# Side-chain mutations in a minibinder against an Actinokineospora decarboxylase

The target is 2-oxo-4-hydroxy-4-carboxy-5-ureidoimidazoline decarboxylase from Actinokineospora, and the sequence used here may represent one domain of it. The site is mostly helical, with nonpolar side chains lying among arginines and other polar residues.

Target sequence: MSSLLELLNGADEADAVADLSRCCGSARWARAVVAQRPFRSLGEVDEVSATVLATLDWAEVLPLLDQVPRVRERWPDLGRAELIYEQRVGHPFTLCTAGLGRDEVLALLRHRSGNDRAVERAAAVGELARVVAIRLRGLVLRPTRVECPQWHRRPGGDLPRGR

The starting design is a minibinder of 76 residues: MSDEEKVLKELEKLKKKYPKHFDDDDVKFLVRFHVKNGYDPDAYIDATIEFVKKNPNPDKDFAFDAALFIDSKLYK

The two are predicted to dock like this:
Amino acid sequence: MSSLLELLNGADEADAVADLSRCCGSARWARAVVAQRPFRSLGEVDEVSATVLATLDWAEVLPLLDQVPRVRERWPDLGRAELIYEQRVGHPFTLCTAGLGRDEVLALLRHRSGNDRAVERAAAVGELARVVAIRLRGLVLRPTRVECPQWHRRPGGDLPRGR
Amino acid sequence: MSDEEKVLKELEKLKKKYPKHFDDDDVKFLVRFHVKNGYDPDAYIDATIEFVKKNPNPDKDFAFDAALFIDSKLYK
């Protein structure tokens, strides 16, 4: 059993909720994930996490998107493109950047700017789930120079996300 | 006429002339983009027309690409 599973399964409820809340700022999400213990694998944790995130209404999701680093923090020359996305779409561009380069991120900004509203909101929640999965693994690991594990290149996921 | 009204009027003309390039949401977006960034309205429309002519076969990314093109020419 991985160190993450031991931490999550073994903590009392209040401590588990507190630890999860550091990965995603939704107490409702954290309590719902804890309620599904014990977990048998990291894949099950990720699946439960993503499923619960997909149940949140948009008013609950929107502040969570603000907690994801802006891609312009890593690639300042993408700042104008990111702002154009936000002006068009009406919420922050949310992307797990692990394994992505600048040109791939620009292609995603371009493609997702053209999605209809429901498709793009679902895409943002999907990316939030990927960010949360990385943060969950960080609960038991010391930070390293490689803080974004290769969770990772989407094997066809470099293509623009469709509607 | 305000700058916003001028830009809206000209973008509505472009939508009629180039219906493949613009839908109603694109016009709304491009008006808001002008207002938010404060470009000169004549330069904004000229850059928009230039980009239409450079892109005779638009795809769903056209409005984003247009905004990026306009910004690259006019943002200071």

One stretch of the target contributes Arg80, Ala81, Ile84, Tyr85, Gln87, Arg88 and Val89 to the site. Another contributes Leu109, Arg110, His111, Ser113 and Gly114, followed by Asp116 in a loop. The binder faces this surface mainly with helix 2, helix 4 and the loop leading into helix 4.

All structures and outcomes described here are computed predictions, not experimental measurements. Each mutant is made from the best design so far, called the template, and is compared with it.

## R32D

Swapping in R32D is predicted to make the design a far stronger binder of the target. Binder Arg32, in helix 2, only grazes target Gln87 and Arg88, and Asp32 only grazes Gln87. Nearby, binder Lys36 gains a hydrogen bond to the Gln87 backbone, and binder Asn37 moves its hydrogen bond from target Arg80 to Gln87. Binder Leu68 comes to rest against Arg80, while binder Phe29 loses its packing with Gln87.

Since position 32 makes so little direct contact, the benefit may be electrostatic: a negative charge replaces a positive one near target Arg88. This mutant becomes the template.

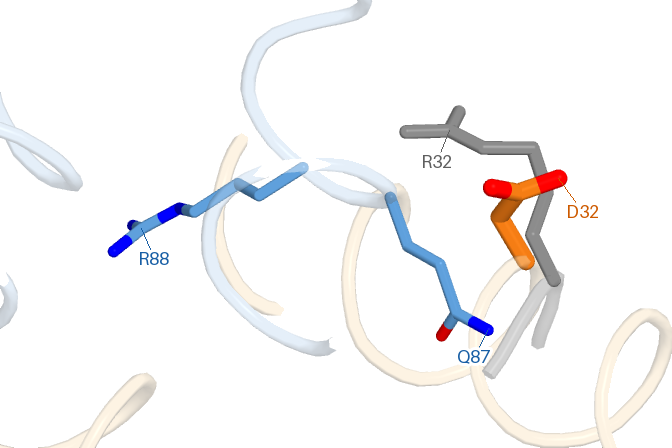
R32D beside target Gln87 and Arg88, with the old side chain in gray, the new one in orange and target residues in blue. Each close-up shows one of several predicted models, with close polar atoms joined by dashes; the description keeps to bonds found in a majority of the models.

## F64E

F64E probably impairs binding severely, according to the prediction. Binder Phe64 projects from helix 4 and contacts target Ala81, Ile84, Tyr85, Leu109, Arg110 and Ser113, bridging both stretches of the site. With glutamate there, the binder cannot be placed reliably on the target. Burying a carboxylate means stripping away its water, a cost that surroundings suited to a phenyl ring are unlikely to repay. The template keeps Phe64.

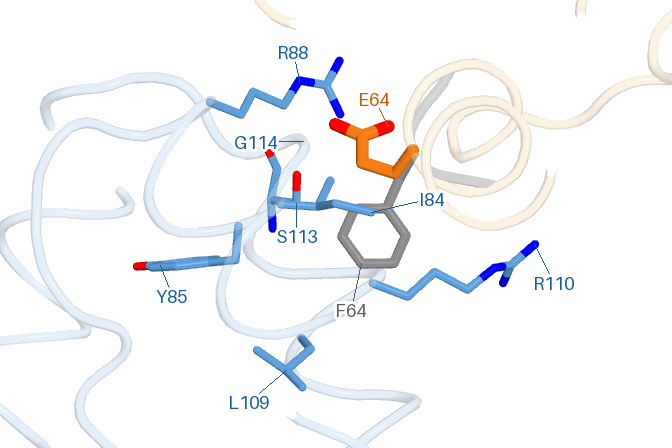
F64E laid onto the template's pose, with target Ile84, Tyr85, Leu109, Arg110 and Ser113 among the residues drawn.

## F64V

Due to F64V, the modelled interaction is badly undermined. No dependable complex emerges to show which of the ring's contacts valine might inherit. Valine is nonpolar, but it is short and branches close to the backbone, so it probably cannot span the gap between target Ile84 and Leu109. Hydrophobic character alone appears insufficient, and the mutation is dropped.

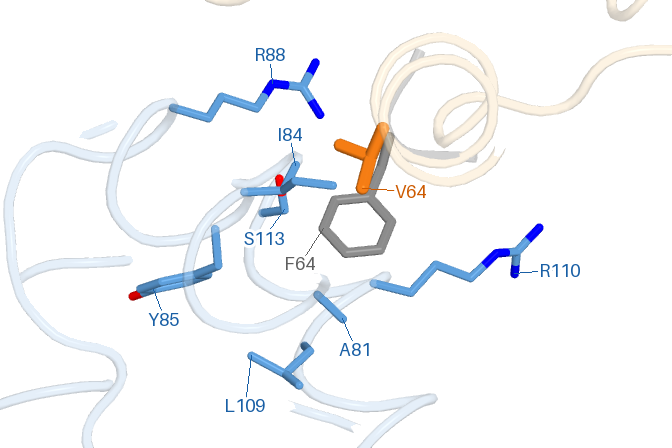
F64V superimposed on the template's pose, among target residues including Ala81, Ile84, Tyr85, Leu109 and Arg110.

## F64Y

Swapping in F64Y is expected to leave a much weaker binder. Tyrosine preserves the aromatic ring and adds only a hydroxyl group, yet this mutant also lacks a convincing bound structure. The hydroxyl may find neither room nor a hydrogen-bond partner where the ring meets the target. Together with glutamate and valine, it suggests a pocket selective for both shape and polarity. Phe64 stays in the template.

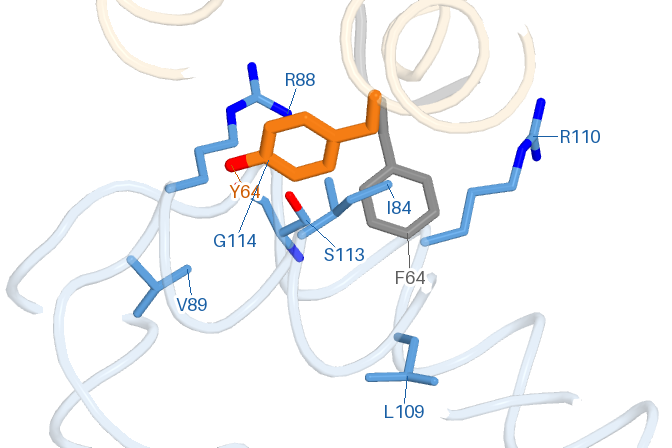
F64Y laid onto the template's pose, near target residues including Ile84, Arg88, Val89, Leu109 and Ser113.

## L68F

L68F is predicted to impair binding greatly. Binder Leu68, one turn along helix 4 from Phe64, lies against target Arg80, Ala81 and Ile84. With phenylalanine in its place, the binder's position becomes uncertain. A plausible reading is that the larger, rigid ring cannot fit where the two helices approach each other. The template retains leucine.

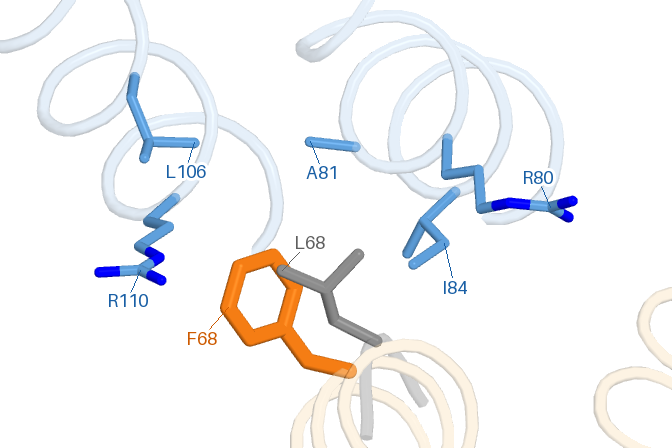
L68F with target Arg80, Ala81, Ile84, Leu106 and Arg110.

## D71R

Due to D71R, the computed interaction is strongly undermined. Binder Asp71, in helix 4, forms a salt bridge with target Arg80, whereas the mutant yields no trustworthy arrangement of the two proteins. Reversing the charge removes an attraction and would bring two arginines together, which likely accounts for the loss. Asp71 is kept.

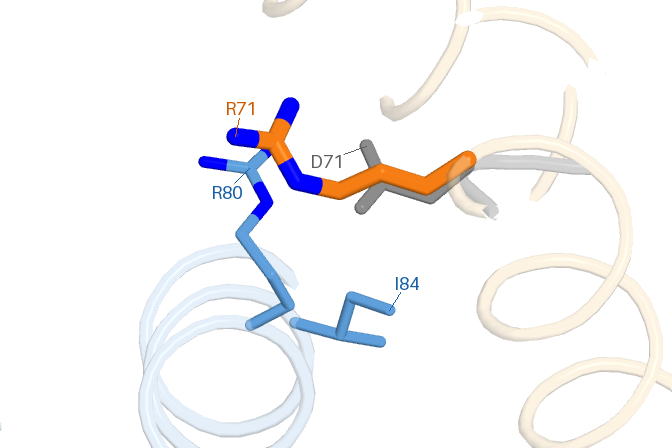
D71R overlaid on the template's pose, beside target Arg80 and Ile84.

## F29D

Swapping in F29D leaves a far weaker binder in the prediction. In the template, Phe29 of helix 2 rests on target Ile84 and Arg88. An aspartate could in principle pair with that arginine, but no reliable complex is obtained. The ring probably serves to cover the isoleucine and the hydrocarbon portion of the arginine, which a short, charged side chain cannot do. The template is unchanged.

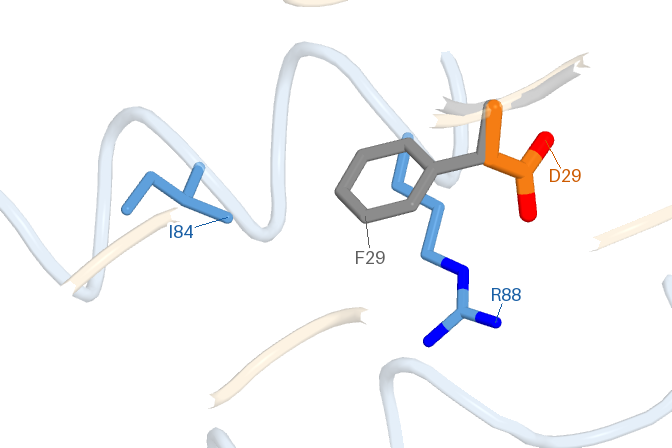
F29D laid onto the template's pose, with target Ile84 and Arg88.

## K36L

K36L probably impairs binding, and the predicted loss is large. Binder Lys36, in helix 2, lies along target Gln87 and donates a hydrogen bond to its backbone. Leucine offers nonpolar surface but has no side-chain donor, and the mutant has no well-defined placement. The missing hydrogen bond may matter in this template, which keeps its lysine.

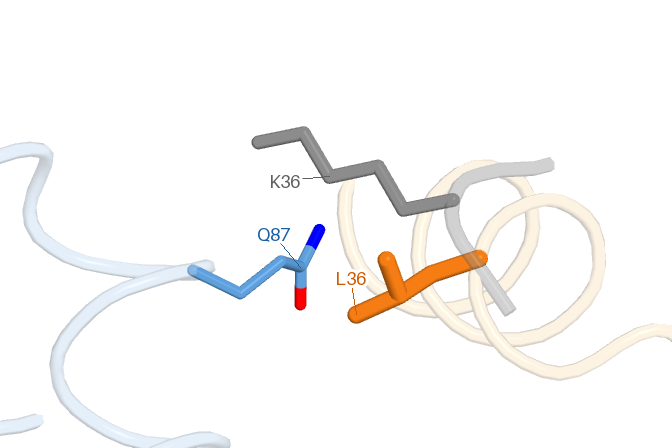
K36L beside target Gln87.

## K36V

With K36V, the predicted interaction is again heavily undermined. The bound arrangement is too uncertain to yield new contacts. Valine cannot reproduce the lysine's hydrogen bond to target Gln87, and it also has less reach and a lower preference for helices. Any of these could contribute, and the mutation is set aside.

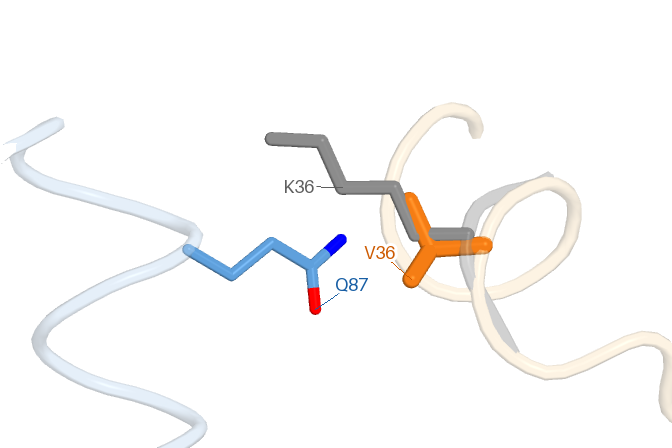
K36V beside target Gln87.

## F29Q

Swapping in F29Q is expected to give a much weaker binder. The ring that covers target Ile84 and Arg88 is gone, and no credible binding geometry takes shape. Glutamine is neutral and longer than aspartate, so the earlier loss at binder position 29 is unlikely to stem from charge alone. Both replacements lack a broad nonpolar face. Phe29 remains.

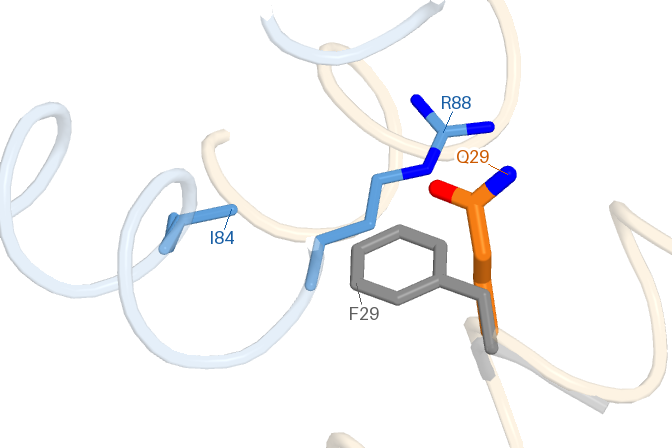
F29Q superimposed on the template's pose, with target Ile84 and Arg88.

## D65W

D65W is predicted to impair binding sharply. Binder Asp65, in helix 4, makes a salt bridge with target Arg110. Tryptophan removes the charge and adds a bulky ring system, and the mutant cannot be positioned with confidence. Lost charge pairing and crowding are both reasonable explanations, which this mutant does not separate. The template keeps Asp65.

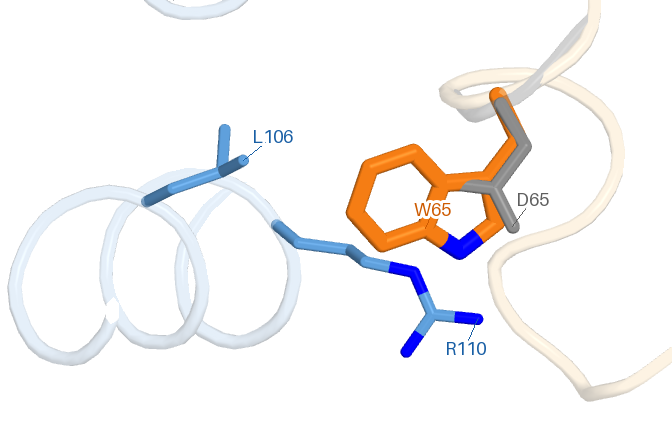
D65W laid onto the template's pose, near target Leu106 and Arg110.

## F29A

Due to F29A, the modelled interaction is severely undermined. Alanine trims the side chain that meets target Ile84 and Arg88 to a methyl group, and again no dependable complex results. Because alanine suits helices and adds no polar group, this mutant points most directly to the missing ring as the problem shared with aspartate and glutamine. The binder retains Phe29.

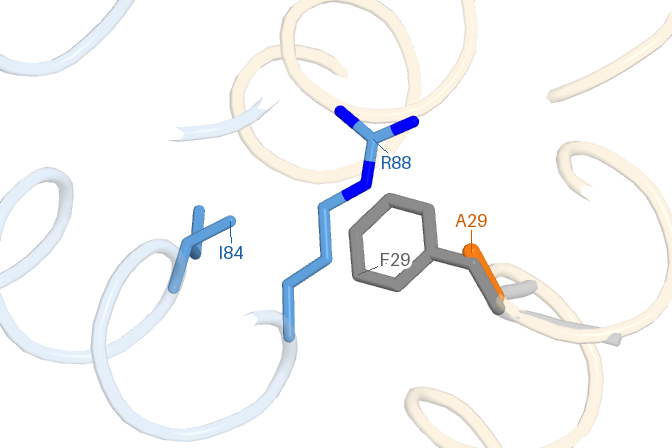
F29A overlaid on the template's pose, with target Ile84 and Arg88.

## F33V

Swapping in F33V is predicted to leave a far weaker binder. Binder Phe33, in helix 2, presses against target Ile84 and Gln87, while valine only brushes Gln87. Binder Lys36 loses its hydrogen bond to the Gln87 backbone, binder Asn37 switches from Gln87 back to target Arg80, and binder Leu68 loses its packing with Arg80. The ring seems both to fill space and to hold its neighbors in position, and it stays in the template.

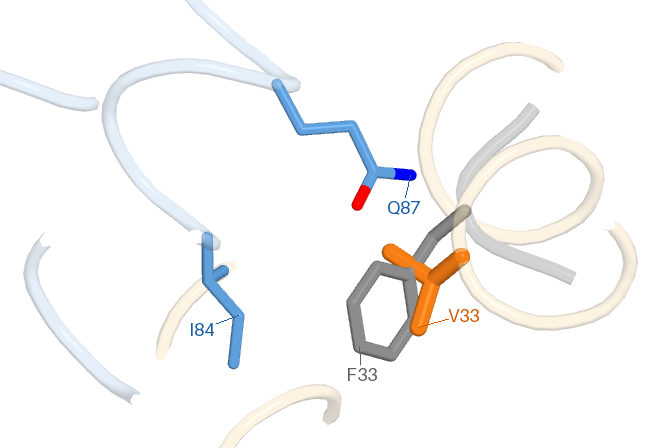
F33V with target Ile84 and Gln87.

## K36A

K36A probably impairs binding, by a wide computed margin. Alanine keeps only a marginal contact with target Gln87, giving up the lysine's packing and its hydrogen bond to the backbone. Binder Leu68 also slips off target Arg80. Since alanine and leucine both favor helices, the losses at position 36 in this template more likely reflect the missing amino group than a weakened helix. Lys36 is retained.

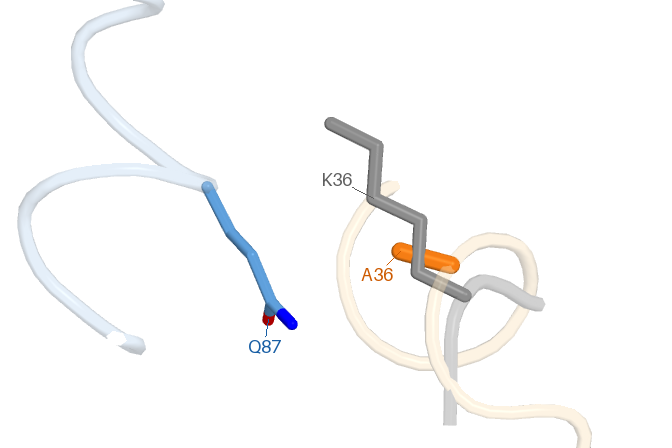
K36A beside target Gln87.

## D61S

Due to D61S, the predicted interaction is greatly reinforced. Binder Asp61, in the loop before helix 4, lies against target Arg110 and forms a salt bridge with it. Serine keeps the packing and makes a hydrogen bond instead. Binder Lys60 now meets target Gly114, the backbone of binder Asp32 hydrogen bonds to target Gln87, and binder Asn37 trades Gln87 for target Arg80. Binder Lys36 loses its hydrogen bond to Gln87, and binder Asp59 loses a salt bridge with Arg110.

These exchanges do not clearly explain so large a gain. Perhaps a small, neutral residue lets an acidic stretch of the binder settle more comfortably, with Asp65 still available to pair with target Arg110. The template now carries R32D and D61S.

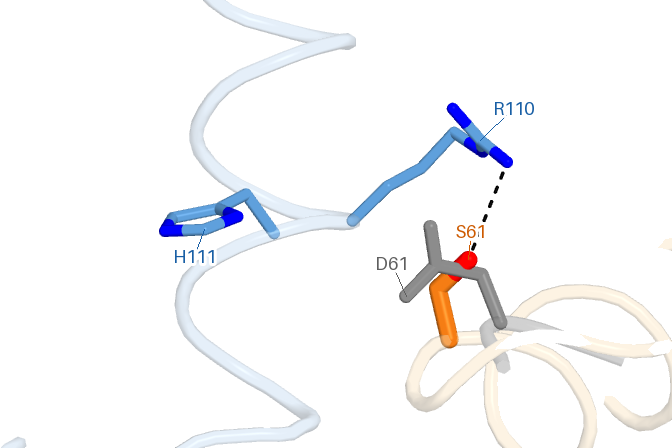
D61S with target Arg110 and His111.

## A63Y

Swapping in A63Y is expected to make the design a stronger binder. Binder Ala63, in helix 4, scarcely reaches target Arg88. Tyrosine lies against both Arg88 and target Ser113 and hydrogen bonds to the Ser113 backbone. In the binder's adjacent loop, Asp59 regains its salt bridge with target Arg110, Lys60 gains one with target Asp116, and Ser61 hydrogen bonds to the Arg110 backbone.

In exchange, target Gln87 loses its hydrogen bond with binder Asp32 and its packing with binder Lys36, and binder Lys60 leaves target His111. The net gain plausibly comes from filling unused space with a side chain that can both pack and hydrogen bond. A63Y joins the template.

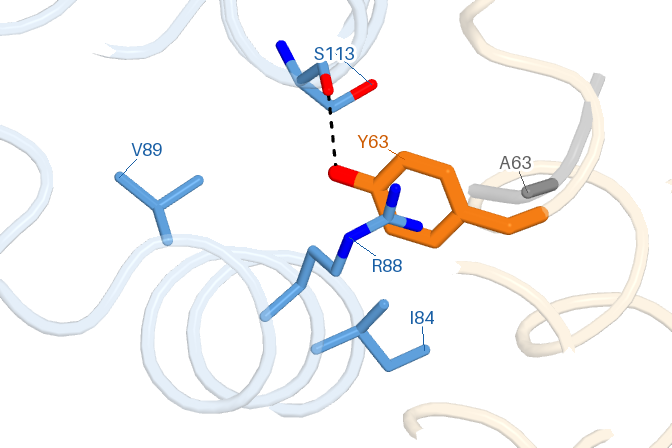
A63Y with target Ile84, Arg88, Val89 and Ser113.

## F33L

F33L probably impairs binding, according to the prediction. Leucine only skims target Ile84 and Gln87, where binder Phe33 packs against both. Binder Ser61 loses hydrogen bonds to target Ser113 and the Gly114 backbone, and binder Lys60 exchanges its salt bridge with target Asp116 for a hydrogen bond to target Asn115. New packing of binder Lys36 with Gln87, and of binder Phe64 with target Leu106, apparently does not compensate. As with valine, a smaller aliphatic group seems to lack the ring's reach, so Phe33 stays.

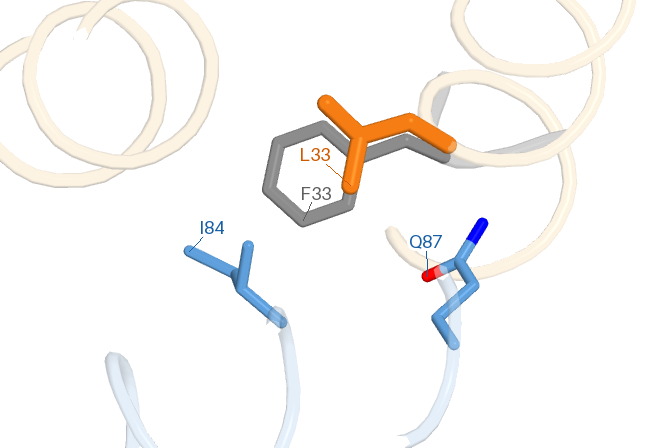
F33L with target Ile84 and Gln87.

## L68P

Due to L68P, the computed interaction is deeply undermined. Binder Leu68 contacts target Ala81 and Ile84 in the current template, and the proline mutant has no reliable bound structure. Proline lacks both leucine's reach and the backbone amide hydrogen needed within a helix, so it may distort helix 4 as well as remove packing. The template keeps leucine.

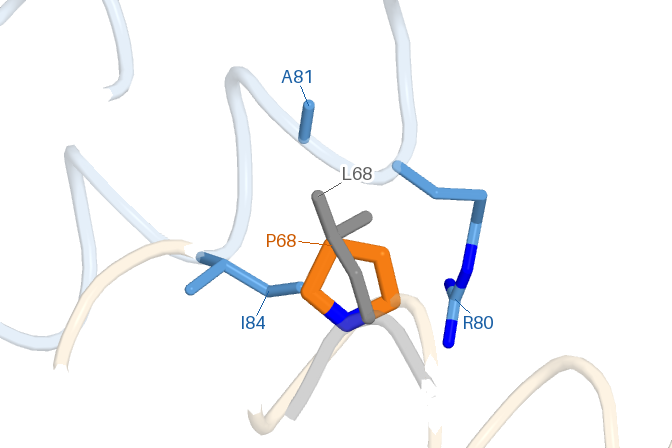
L68P laid onto the template's pose, with target Arg80, Ala81 and Ile84.

## K36I

Swapping in K36I is predicted to leave an about equally good binder. In this template Lys36 makes only glancing contact with target Gln87. Isoleucine packs against that residue, and binder Phe29 gains contact with target Ile84, without a clear benefit.

Leucine, valine and alanine each replace a lysine that hydrogen bonds to the target, whereas here that bond is already absent and there may be less to lose. Both the template and the replacement differ, however, so the cause is not isolated. The mutation is not carried forward.

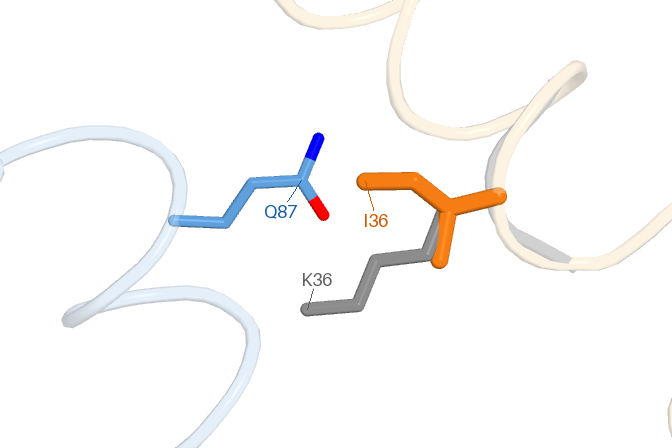
K36I beside target Gln87.

## The design carrying R32D, D61S and A63Y

The best design of the series has this sequence: MSDEEKVLKELEKLKKKYPKHFDDDDVKFLVDFHVKNGYDPDAYIDATIEFVKKNPNPDKSFYFDAALFIDSKLYK

It ranks far above the starting design in the predictions, and its interface is modelled with confidence.

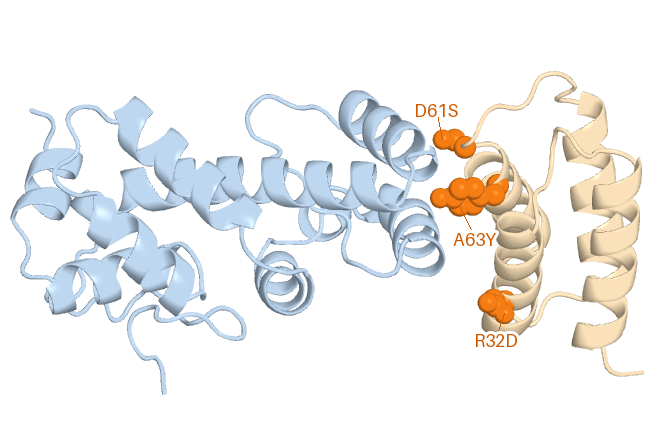
The whole final complex, with the target in pale blue, the binder in pale orange and the side chains changed by R32D, D61S and A63Y as orange spheres.

## What this target wants from a binder

The predictions favor a closely fitted nonpolar center around target Ile84. On binder helix 4, this means phenylalanine at position 64, reaching across to target Leu109, and leucine at 68, against target Ala81 and Ile84. On helix 2, it means phenylalanines at 29 and 33, which together cover target Ile84, Gln87 and Arg88. Tyrosine at binder position 63 extends the packing and adds a hydrogen bond to target Ser113.

Around this center, the favored design meets the target's arginines with acidic side chains: binder Asp26 pairs with target Arg88, binder Asp59 and Asp65 with target Arg110, and binder Asp71 with target Arg80. Aspartate is also preferred to arginine at binder position 32. More negative charge is not always better, however, since serine is preferred to aspartate at 61. Lysine at 36 appears to matter when it hydrogen bonds to target Gln87, while isoleucine is tolerated in a template without that bond.

The predictions argue against shrinking the binder's rings at 29, 33 and 64, adding polarity at 29 or 64, placing phenylalanine or proline at 68, and giving up the salt bridges at 65 and 71 for a bulky or positive side chain.